Mutation trials on a minibinder against a pentapeptide repeat protein

The target was a pentapeptide repeat-containing protein from Pseudomonadota.

Target sequence: MASPKVLDDEMYQLLRMGEIDEFNEKRDISVEYDLSGSDLSRIDIRGLIVDNINFEDAYFRMTDMRGVDFRNSKMEGASFAGANISGCYFPKELRADEILFSLEHGTRVRYSRPGSF

Starting binder sequence: QDYDVELDGFDVYDDEEGFRGAIQADYENYRINVVMTRDPDTGIYTAKSFANLKLRETYSTSSREEVEKEAEASARRVLKQAIEEDQ

All structures and binding changes described here were predicted computationally, and none was confirmed by measurement.

Trial 1 changed Y to R at position 13, in the binder's first strand, where the tyrosine lay against target R61. With this mutation introduced, predicted affinity fell sharply. R13 put a positive charge beside R61, and the salt bridge from binder E17 to that arginine disappeared. Charge repulsion, together with the loss of ring packing, was the likely cause. The starting design remained the baseline.

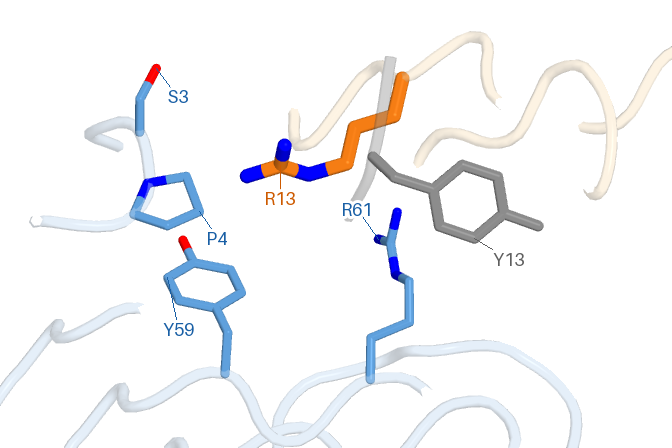
Y to R at position 13, with the old side chain in gray, the new one in orange, and target S3, P4, Y59 and R61 in blue. Only one of the repeated predictions is pictured each time, with dashes for its possible hydrogen bonds; the discussion ignores those that don't recur across predictions.

Trial 2 changed I to W at position 32, in the third strand, where the isoleucine only grazed target R110. The computed outcome was a loss of binding, and the mutation was dropped. W32 made no more contact than before, while neighboring binder N33 lost its hydrogen bond to R110. The large ring may have disturbed the strand without adding useful surface.

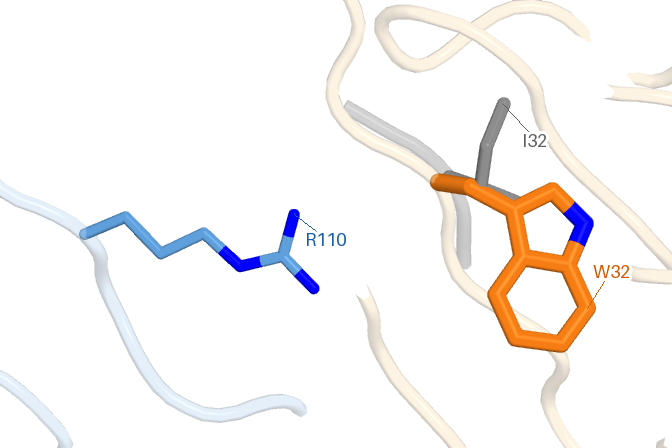
I to W at position 32, shown with target R110.

Trial 3 changed D to E at position 11, a first-strand residue that touched target M1 and paired its backbone with target A2. Relative to the baseline, the mutant was predicted to be an equivalent binder, and it was not kept. E11 made the same contacts, as seemed reasonable for a backbone hydrogen bond that depends little on side-chain length.

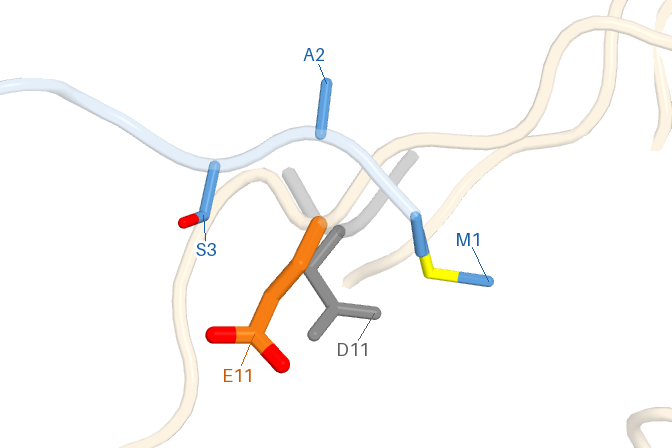
D to E at position 11, shown with target M1, A2 and S3.

Trial 4 changed E to D at position 17, in a loop where the glutamate formed salt bridges with target R42 and R61. Against the baseline, the predicted binding outcome was a gain. D17 kept both bridges. Elsewhere, binder F10 traded contact with target A2 for target Y59, and binder D11 and R20 lost hydrogen bonds to the target backbone. The shorter acid may have let the first strand settle more favorably, though the contacts gave no clear explanation. This design became the baseline.

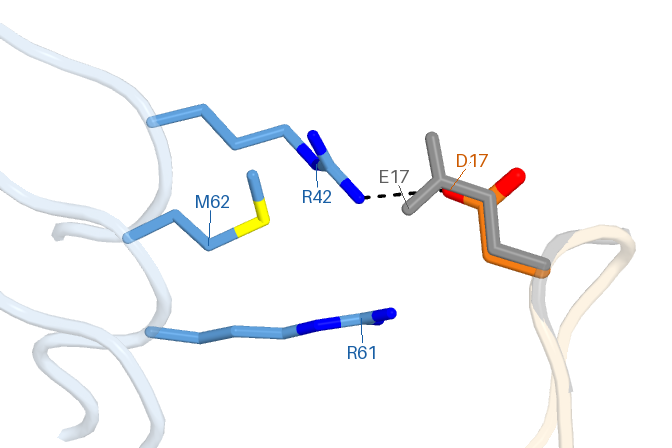
E to D at position 17, shown with target R42, R61 and M62.

Trial 5 changed D to W at position 26, in the second strand, where the aspartate rested against target R110 and formed a salt bridge with it. In this variant the modelled interaction was weakened, so D26 stayed. W26 spread across target R110, R113 and S116, but hydrogen bonds from binder A25 to target R110 and from binder R31 to the backbone of target Y111 were lost. The bulky ring probably unsettled the surrounding polar network.

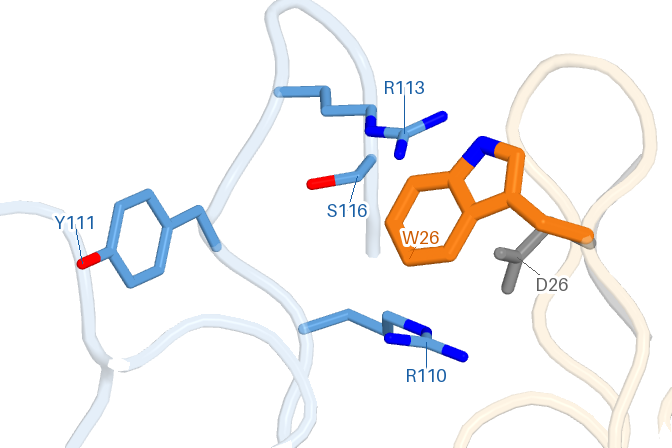
D to W at position 26, shown with target R110, Y111, R113 and S116.

Trial 6 changed N to T at position 33, in the third strand. The asparagine touched target F101 and T107 and hydrogen-bonded to target R110. Predicted affinity decreased from the baseline, and the mutation was set aside. T33 kept all those contacts, and the only loss was between binder F10 and target Y59. The local contacts did not explain the result, although a shorter, branched side chain might have shifted how the sheet sat.

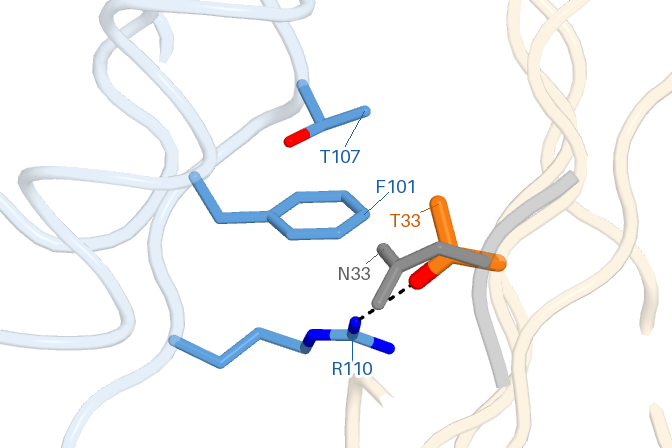
N to T at position 33, shown with target F101, T107 and R110.

Trial 7 changed N to Q at position 52, a loop residue in contact with target F117. With glutamine introduced, predicted affinity fell steeply, and N52 was retained. The mutant could not be placed on the target with any confidence, so there were no new contacts to interpret. The loop may have depended on the exact length or backbone preferences of asparagine.

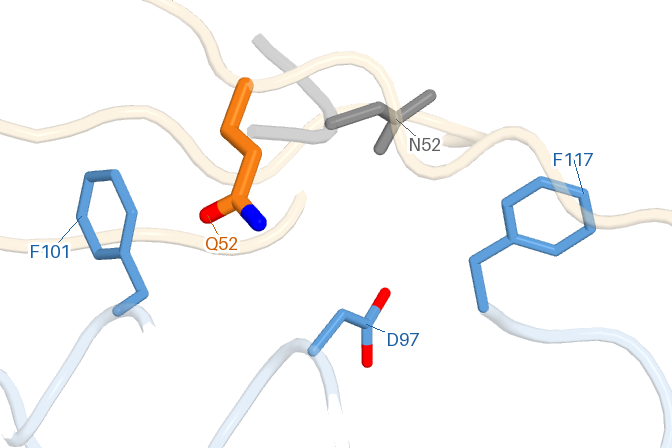
N to Q at position 52, shown with target D97, F101 and F117.

Trial 8 changed F to W at position 10, in the first strand, where the phenyl ring sat among target Y59, T107 and R108. The outcome was a predicted loss of binding, which left the baseline as it was. W10 gave up those partners and touched only target M1, while binder V12 came away from target G106. The indole was probably too large for the site.

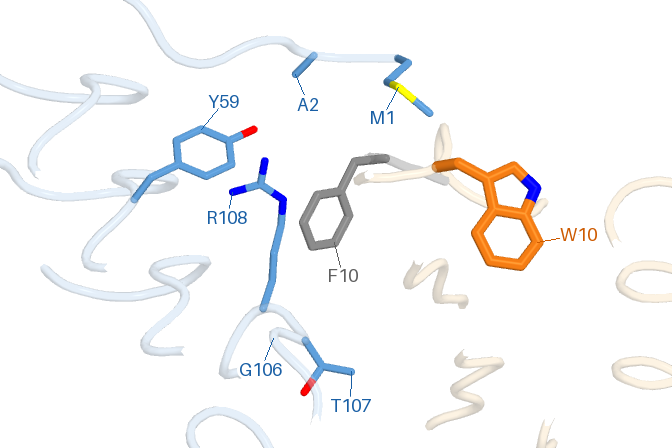
F to W at position 10, shown with target M1, Y59, G106, T107 and R108.

Trial 9 changed L to D at position 53, in a loop where the leucine lay against target D97, F101 and F117. Relative to the baseline, this made a poorer binder in the prediction, and it was discarded. D53 still touched F101, but it lost F117 and brought a negative charge close to D97. Repulsion and the loss of nonpolar surface both probably contributed.

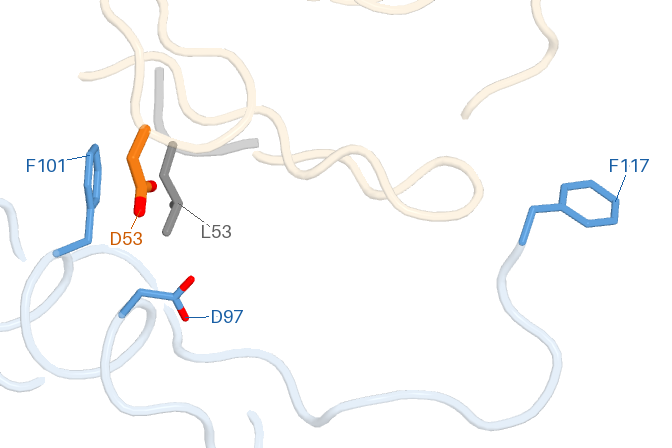
L to D at position 53, shown with target D97, F101 and F117.

Trial 10 changed D to I at position 26, again replacing the acid paired with target R110. Compared with the baseline, the computed outcome was a wash, and the mutation was not carried forward. I26 leaned on R110 without a salt bridge, and binder A25 lost its backbone hydrogen bond to that arginine. Neither bond therefore seemed essential, which pointed to bulk as the problem with tryptophan.

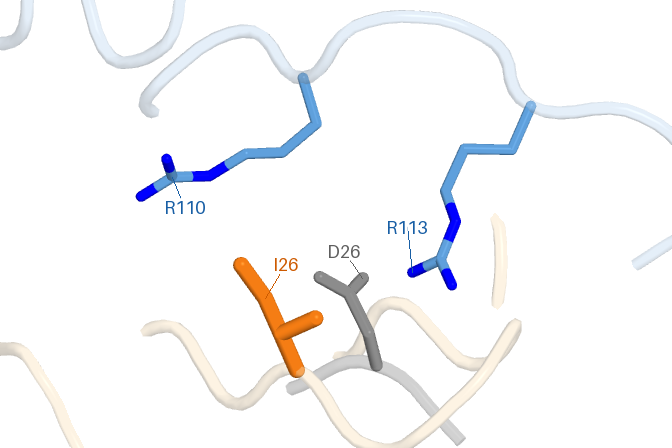
D to I at position 26, shown with target R110 and R113.

Trial 11 changed D to E at position 15, where the first-strand aspartate formed a salt bridge with target R61. In the E15 variant the predicted interaction was weakened, so D15 stayed. The longer acid reached target R42 as well as R61, but binder F10 lost contact with target Y59. The added bridge may have come at the cost of the strand's fit.

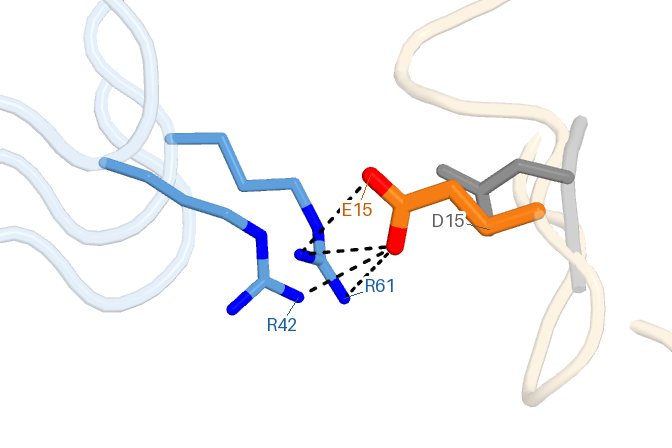
D to E at position 15, shown with target R42 and R61.

Trial 12 changed A to L at position 22, a second-strand residue that just brushed target T107. With the baseline as reference, modelled affinity decreased, and the mutation was dropped. L22 pressed against target G106 and T107, while binder V12 lost its own contact with G106. The leucine seemed to crowd a spot where the two proteins were already close.

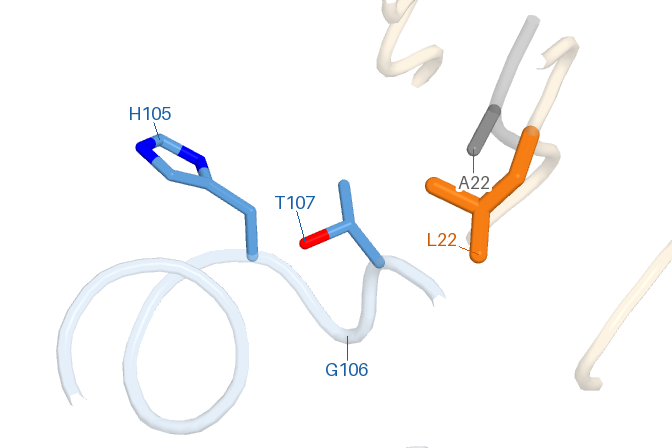
A to L at position 22, shown with target H105, G106 and T107.

Trial 13 changed F to Y at position 10, adding a hydroxyl to the ring that met target Y59, T107 and R108. With tyrosine introduced, computed affinity fell, and F10 was retained. Y10 stayed against R108 and hydrogen-bonded to its backbone, but left Y59 and T107. Binder Q24 and N33 also lost contact with T107. Satisfying the hydroxyl probably drew the ring out of its seat.

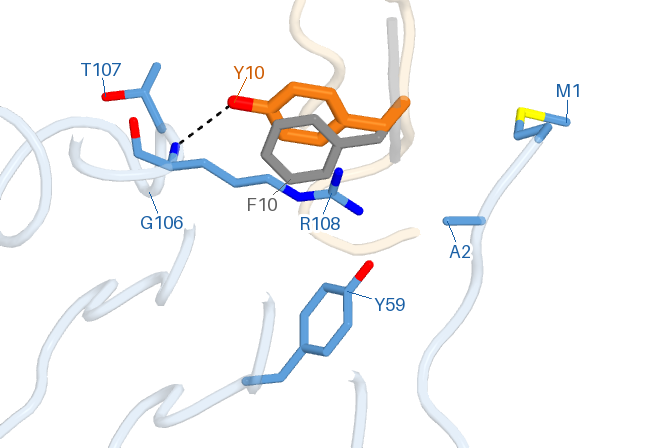
F to Y at position 10, shown with target Y59, T107 and R108.

Trial 14 changed F to L at position 10, putting an aliphatic side chain where the ring had touched target Y59, T107 and R108. The predicted outcome was no real change in binding, and the baseline stood. L10 kept Y59 and R108. Taken with the tryptophan and tyrosine trials, this suggested that the site suited a moderately sized nonpolar group able to reach Y59, whether aromatic or not.

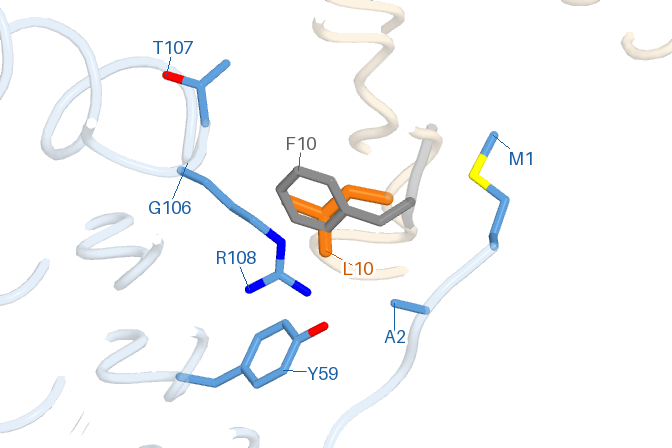
F to L at position 10, shown with target Y59, T107 and R108.

Trial 15 changed V to I at position 35, in the third strand, where the valine touched target H105. Relative to the baseline, the mutant was computed to bind about equally well, and it was not adopted. I35 met the same histidine and found no new partner. There was apparently room for the extra carbon but little use for it.

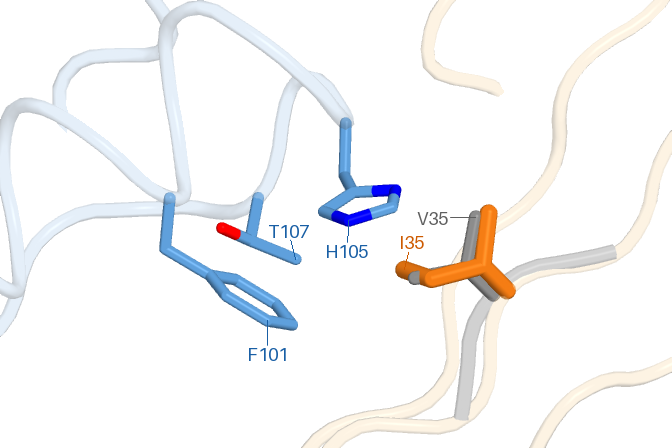
V to I at position 35, shown with target F101, H105 and T107.

Trial 16 changed L to Y at position 53, replacing the loop leucine that contacted target D97, F101 and F117. With the baseline as the comparison, the predicted outcome was a gain. Y53 kept those partners and added both packing and a hydrogen bond with target E98. Nearby, binder E28 gained a backbone hydrogen bond with target F117. Tyrosine probably suited this mixed patch because it offered a ring to the phenylalanines and an uncharged donor to the acid, neither of which aspartate could supply. The design carrying D17 and Y53 became the baseline.

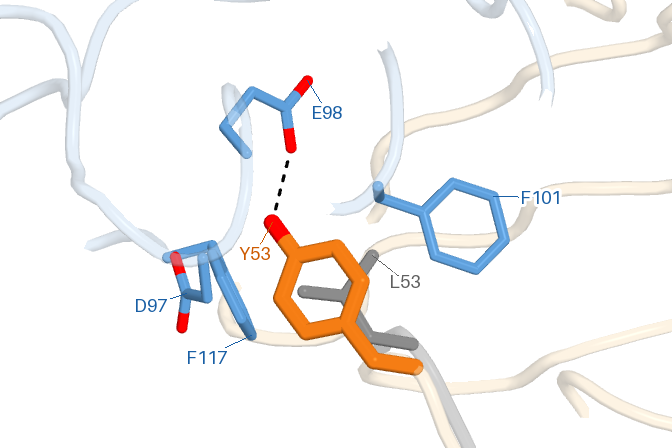
L to Y at position 53, shown with target D97, E98, F101 and F117.

Trial 17 changed R to K at position 20, in the second strand, where the arginine lay along target H105. In the K20 variant the modelled interaction was preserved, and the baseline was unchanged. Lysine kept the H105 contact and added a hydrogen bond to the backbone of target E104. Either long, basic side chain seemed able to fill the role.

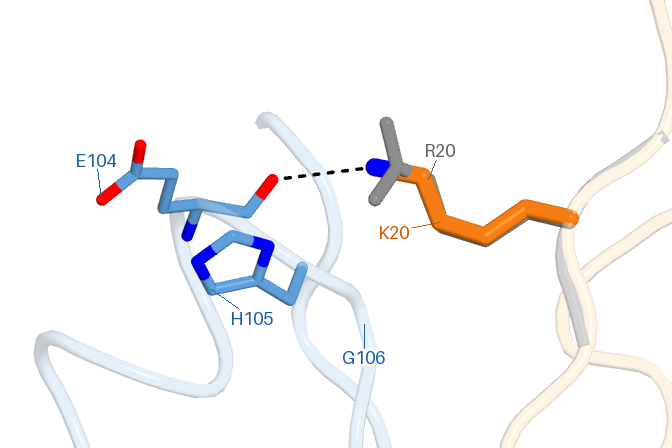
R to K at position 20, shown with target E104, H105 and G106.

Trial 18 changed Y to F at position 13, removing the hydroxyl from the ring beside target R61. Predicted affinity was maintained at about the baseline level, and the mutation was not kept. F13 rested on R61 as the tyrosine had. Set beside the arginine trial, this suggested that an uncharged ring suited the position and that the hydroxyl added little.

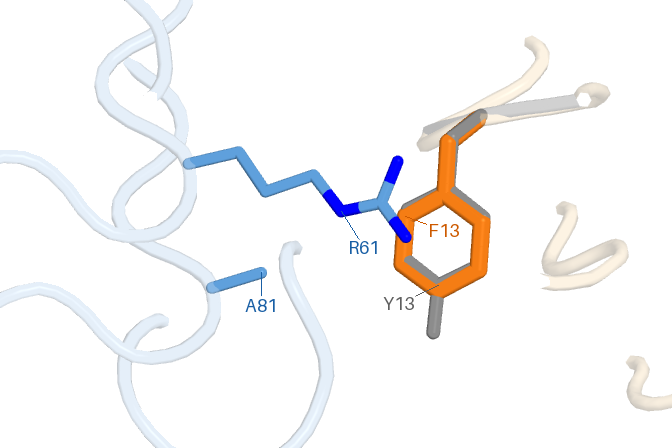
Y to F at position 13, shown with target R61 and A81.

Trial 19 changed F to Y at position 50, in the fourth strand, where the ring touched target F101 and H105. With this mutation introduced, predicted affinity held steady, and F50 stayed. Y50 kept F101, lost H105 and formed no hydrogen bond to the target. The H105 contact from this position was probably a minor one.

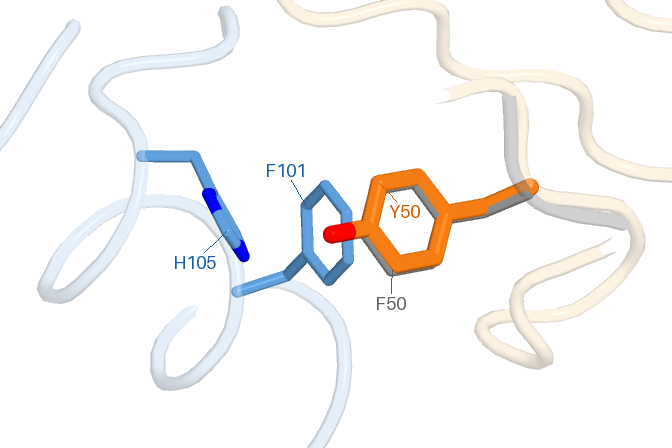
F to Y at position 50, shown with target F101 and H105.

The best design overall came from trial 16 and carried E to D at position 17 and L to Y at position 53. It was predicted to bind far better than the starting design, and its interface was modelled with confidence.

Final binder sequence: QDYDVELDGFDVYDDEDGFRGAIQADYENYRINVVMTRDPDTGIYTAKSFANYKLRETYSTSSREEVEKEAEASARRVLKQAIEEDQ

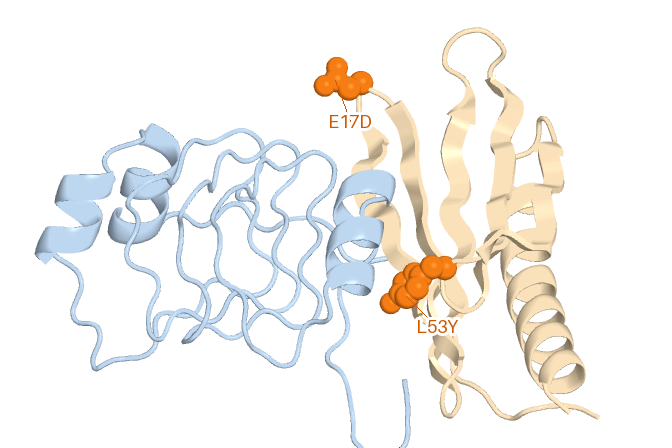
The whole final complex, with the target in pale blue, the binder in pale orange, and the mutated side chains D17 and Y53 as orange spheres.

Near target R42 and R61, the predictions favored short acids at binder positions 15 and 17 and an uncharged aromatic ring at 13. In the final model, D15 paired with R61 and D17 with R42. Against target Y59 and R108, they favored F or L at position 10. On the patch formed by target D97, E98, F101 and F117, they favored Y at 53 with N at 52 beside it. Target F101 and H105 accepted V or I at 35, F or Y at 50, and R or K at 20. Binder Q24, R31 and N33 formed a polar network around target R110. Asparagine did better than threonine at 33, while positions 24 and 31 went untested.

The predictions disfavored like charges next to target R61 or D97, W or Y at position 10, leucine in place of the small A22, and tryptophan at 26 or 32. They also disfavored lengthening D15 to glutamate and, most of all among the conservative changes, N52 to glutamine. Added contacts were often no help when existing ones were displaced, whereas the favored tyrosine at 53 kept its position's partners while reaching a new one.